The target was a ferroxidase from Flavobacteriales, possibly a single domain of it.

Target sequence: MSYLKMNDEEVLPVVVEMNILLADYHVYYQKSRSNHWNIVGRNFFDLHEKFEDMYNDARIKIDEIAERILTLRYHPMSQMEDYLKSSTIKEKAVLKSDRAMVLETLNDHKLLLEQMGKVMEKQKQLPMKELQI

Starting minibinder sequence: KKKKKAAKELKKLIAELRKAYKTFKKKLKMYKKYGNDNGILAEPFEEFLDFMEDLIDVLEEMVEEMEEDDDDDDDDDDEEEEEEEEEEEEEE

All structures and changes in binding described here were predicted by computation, and none was measured.

The first mutant combined K3Y and F24K. Binder K3, in a loop, lay against target R99, and F24, in helix 1, against target L113, M116 and M120. The pair was predicted to impair binding severely. Y3 found no lasting partner, K24 kept only L113, and the binder moved. A charged side chain probably suited this hydrophobic patch poorly, although the edits were not tested separately.

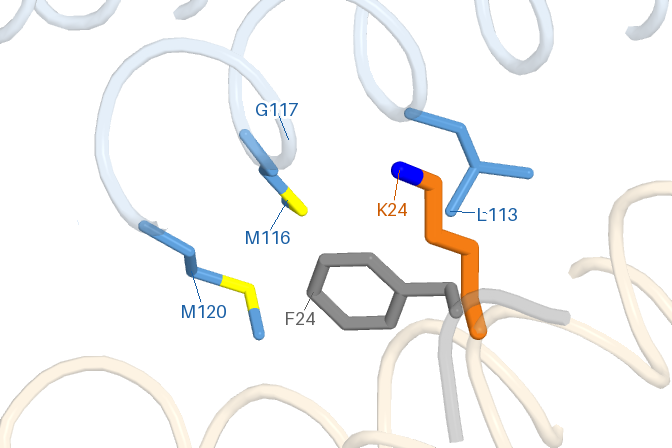
F24K near target L113, M116 and M120, with the old side chain gray, the new one orange and target residues blue. In every panel, a dashed line is a polar contact in that particular model; a bond that most other predictions lack is treated as absent in the text.

F48K and M62H both altered helix 2, where F48 touched target Y25, H109, L112, L113 and M116, and M62 touched target D46 and L47. This mutant was predicted to impair binding. The binder shifted, K48 formed a salt bridge with target D57 but left H109, L112 and L113, and H62 only grazed the target. The new charge pair apparently did not repay the lost packing.

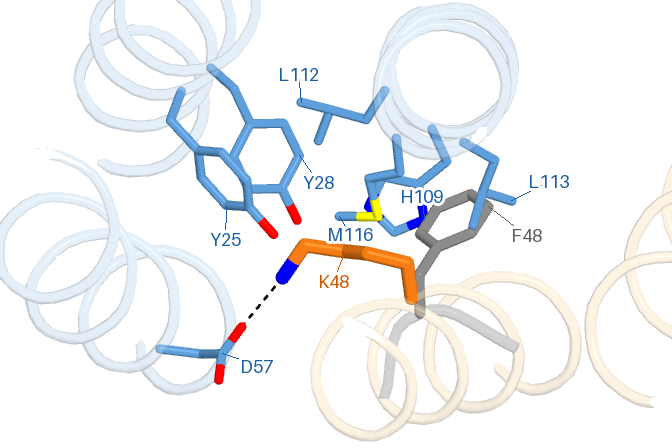
F48K near target Y25, D57 and L113, with the old binder overlaid on the new pose.

P44T replaced a helix 2 proline that rested on target E64 and R68. Predicted binding was essentially unchanged. T44 retained E64 alone, and binder I40 lost some contacts, suggesting that the proline was dispensable.

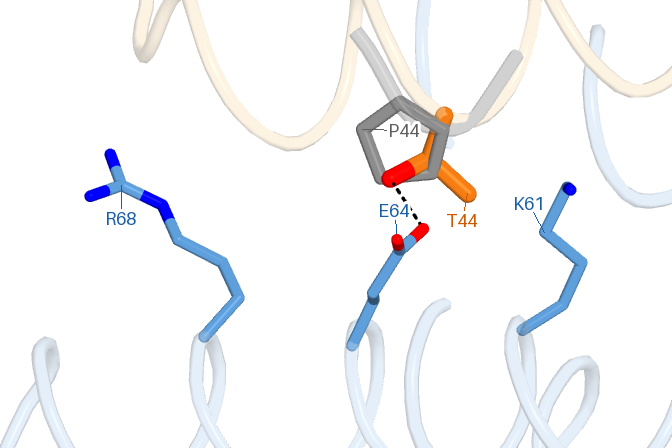
P44T beside target K61, E64 and R68.

M52F changed a helix 2 methionine in contact with target H109 and L113. The edit was predicted to improve binding and was carried into the baseline. F52 stayed against H109 but no longer reached L113. A rigid aromatic ring may have fitted the histidine better than a flexible methionine, though the contacts alone did not explain the gain.

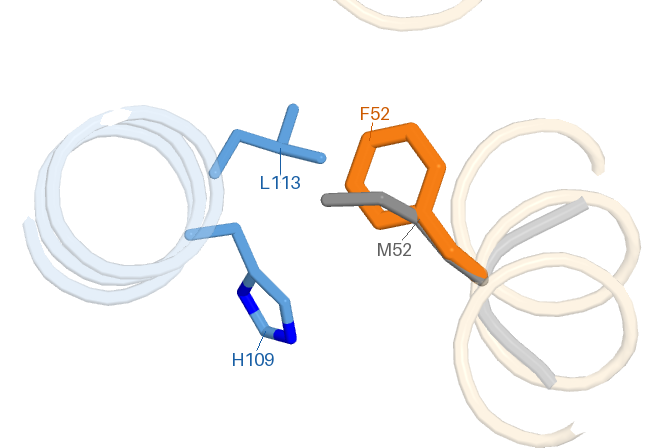
M52F beside target H109 and L113.

The next mutant paired F51N with L55Y in helix 2. F51 covered target D53, M54 and D57, while L55 met target K50, M54 and H109. A large impairment of binding was predicted. N51 merely brushed D57, and Y55 kept M54 and H109 but lost K50. Reduced cover over M54 was a plausible cause, but this mutant could not apportion the effect.

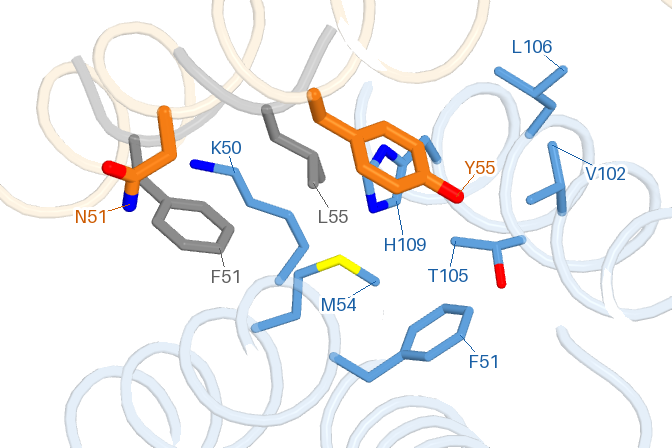
F51N and L55Y, with target K50, M54 and H109 among the residues drawn.

A20W and M66W introduced tryptophans into helices 1 and 2. A20 scarcely reached target L113, and M66 contacted target D98 and R99. Together they left predicted binding about the same. W20 lay against target K110 and E114, while W66 added L47, V102 and a hydrogen bond to N43 but lost the backbone bond to R99. Extra contact with these largely polar surroundings seemed to offer little net benefit.

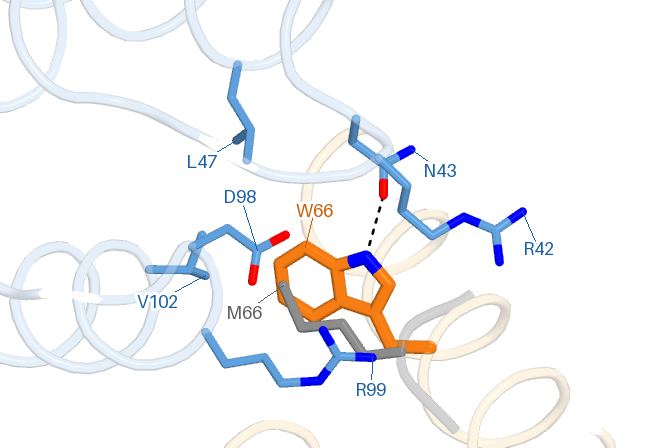
M66W among target N43, L47, D98, R99 and V102.

F51N was then made alone, removing the ring that lay over target D53, M54 and D57. It was predicted to impair binding sharply. The asparagine made only glancing contact with target D57 and K61, and the binder moved. This edit was therefore sufficient for a large predicted loss, probably because a short polar group could not cover M54 and the carbon atoms of the flanking aspartates.

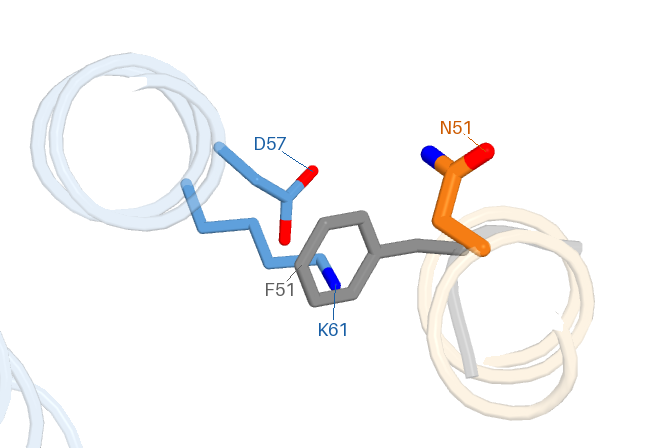
F51N near target D57 and K61, with the old binder overlaid on the new pose.

E80D shortened a helix 3 glutamate that had no persistent contact with the target. No appreciable change in binding was predicted. D80 also stayed clear of the interface and preserved the charge.

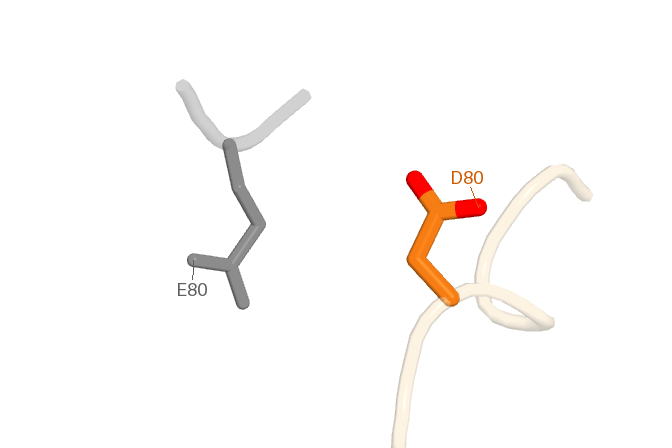
E80D, with the old binder overlaid on the new pose and no target residue near enough to draw.

Y21W in helix 1 was combined with L55A in helix 2. Y21 only skimmed target L113, whereas L55 sat against target K50, M54 and H109. The mutant was predicted to impair binding greatly. W21 remained marginal, and A55 retained only H109. Lost hydrophobic contact with M54 was the likelier cause, although a contribution from W21 could not be excluded.

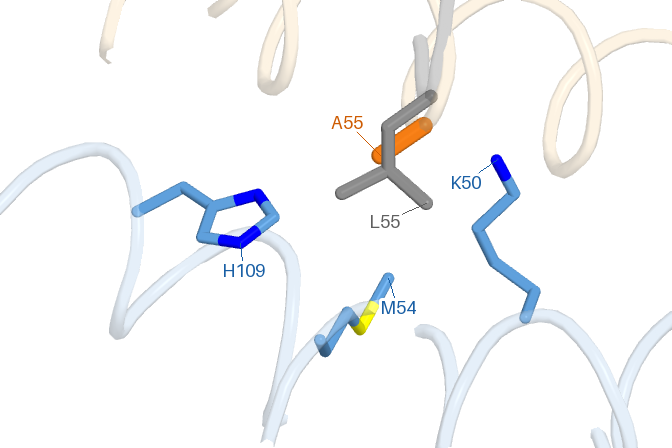
L55A beside target K50, M54 and H109.

D37Y replaced a helix 2 aspartate with no regular partner on the target. The prediction was a severe impairment of binding. Y37 settled against target Q123, while binder Y31 and the backbone of I40 both lost their hydrogen bonds to that glutamine. The bulky ring may have displaced better interactions than it supplied.

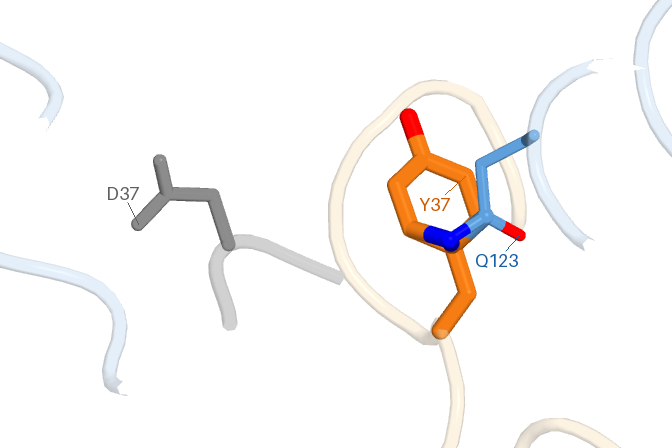
D37Y beside target Q123, with the old binder overlaid on the new pose.

F45M altered a helix 2 residue nestled among target L21, M116, V119 and M120. It was predicted to impair binding. M45 kept the other partners but lost L21, suggesting that a flexible chain filled this hydrophobic site less well than an aromatic ring.

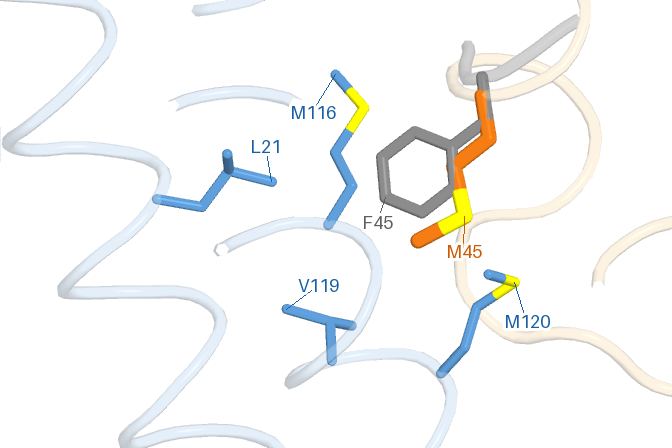
F45M among target L21, M116, V119 and M120.

E47W replaced a helix 2 glutamate that formed a salt bridge with target K61 and lay near the like-charged target E64. Predicted binding held roughly steady. W47 lay across target I60, K61 and E64, so new packing and relief of repulsion may have balanced the lost salt bridge.

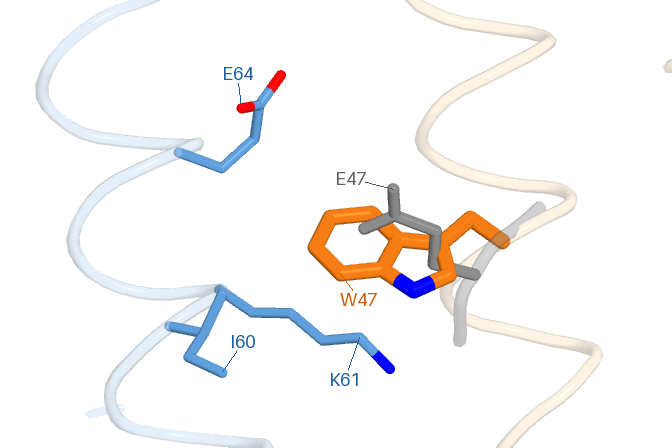
E47W beside target I60, K61 and E64.

F45Y and F48T changed neighboring turns of helix 2. In the baseline, F45 touched target L21, M116, V119 and M120, and F48 touched target H109, L113 and M116. The combination was predicted to improve binding and became the baseline. The binder settled into a different position, with Y45 against L113, M116 and M120. T48 kept the old partners, added target L112 and formed a hydrogen bond to target Y25. Unlike the earlier lysine, a compact, uncharged threonine could apparently satisfy Y25 while remaining against the leucines, and tyrosine preserved a ring at position 45. Neither edit was tested alone, so the gain belonged to the pair.

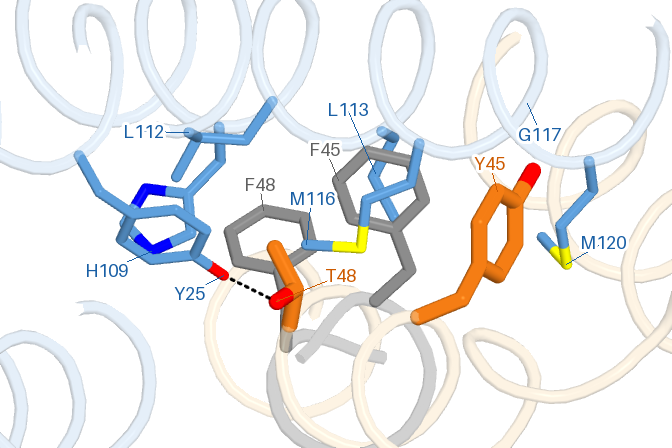
F45Y and F48T near target Y25, L113, M116 and M120, with the old binder overlaid on the new pose.

F51L and L59F exchanged aromatic and aliphatic side chains along helix 2. F51 now contacted target H109 as well as D53, M54 and D57, and L59 contacted target V102, L103 and L106. Impaired binding was predicted for this mutant. L51 lost H109, while F59 added target R99 as binder L10 lost it. The result was consistent with a preference for a ring at position 51, but crowding by F59 was also possible.

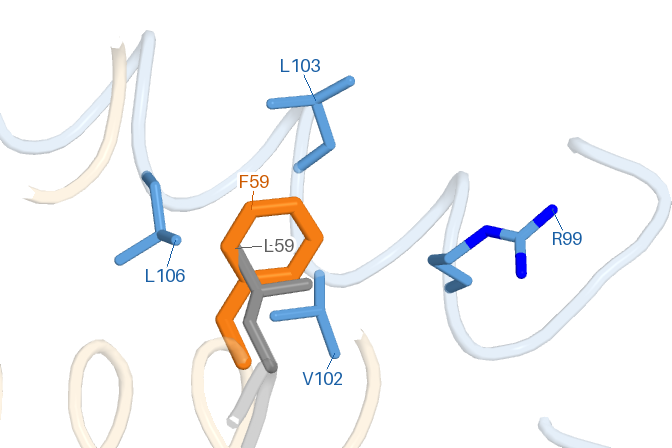
L59F among target R99, V102, L103 and L106.

Y34K replaced a helix 1 tyrosine that leaned on target M120 and K124 and formed a hydrogen bond to target E121. The edit had little predicted effect on binding. K34 held none of these contacts, which suggested that they contributed little.

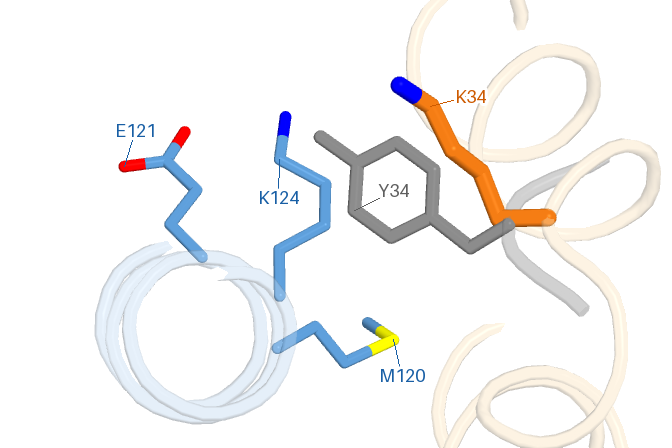
Y34K near target M120, E121 and K124.

E80D was revisited together with E90I, in helix 3 and the terminal loop, where neither glutamate engaged the target. Predicted binding stayed close to that of the baseline. Both replacements also remained off the interface, probably accounting for their neutrality.

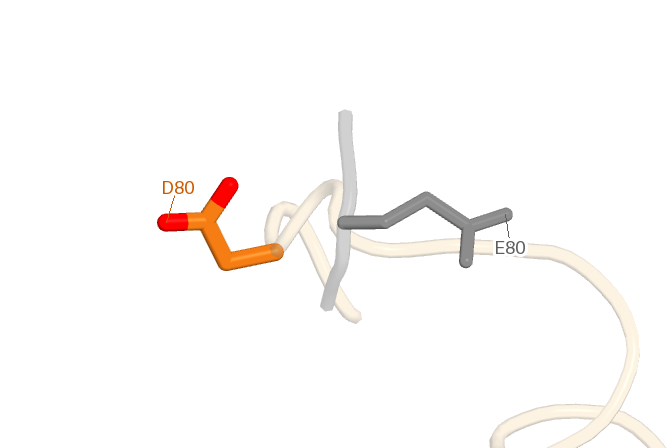
E80D, with the old binder overlaid on the new pose and no target residue within drawing range.

L55Y was tested alone, with the helix 2 leucine now seated among target M54, V102, T105 and L106. It was predicted to impair binding. Y55 reached target H109 and formed a hydrogen bond to the backbone of V102, but the binder shifted and its F24 lost target K110. Tyrosine was probably too large for this site, just as alanine had appeared too small.

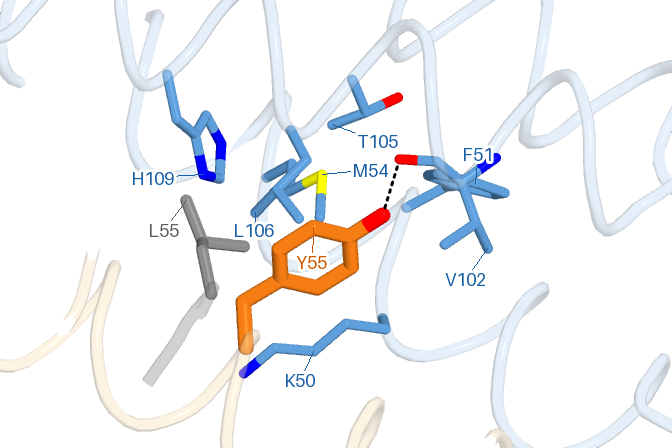
L55Y among target M54, V102, L106 and H109, with the old binder overlaid on the new pose.

The best design carried M52F, F45Y and F48T. It was predicted to bind far better than the starting design, and its interface was modelled with confidence.

Final sequence: KKKKKAAKELKKLIAELRKAYKTFKKKLKMYKKYGNDNGILAEPYEETLDFFEDLIDVLEEMVEEMEEDDDDDDDDDDEEEEEEEEEEEEEE

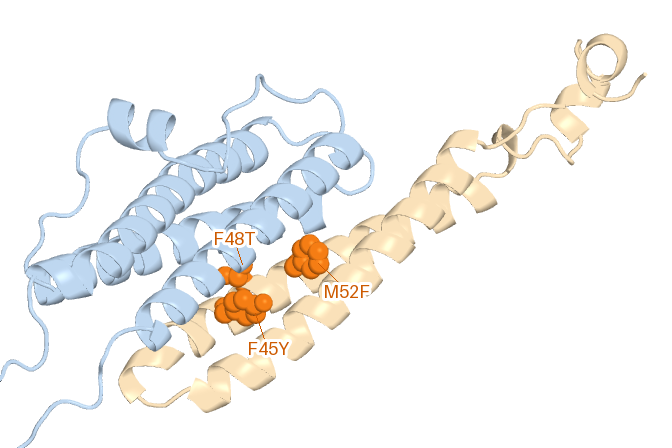
The final complex, with the target pale blue, the binder pale orange and the side chains changed from the start as orange spheres.

The predictions favored a binder whose helix 2 laid mostly hydrophobic side chains along the target's helices. They supported phenylalanine at binder position 51 over target M54 and at 52 against target H109, with a medium-sized leucine at 55 among target M54, V102 and L106. They also favored an aromatic residue at 45 against target M116 and M120, best as tyrosine paired with a threonine at 48 that bonded to target Y25. In helix 1, F24 against target L113 appeared worth retaining.

The predictions disfavored a small polar residue at binder position 51, methionine at 45, and tyrosine at 55 or at 37 beside target Q123. Lysine at 24 or 48, alanine at 55, and leucine at 51 with phenylalanine at 59 also appeared unfavorable, though only in combined edits. The substitutions tried at 20, 34, 44, 47, 66 and in the acidic tail made little predicted difference, even when they added contacts.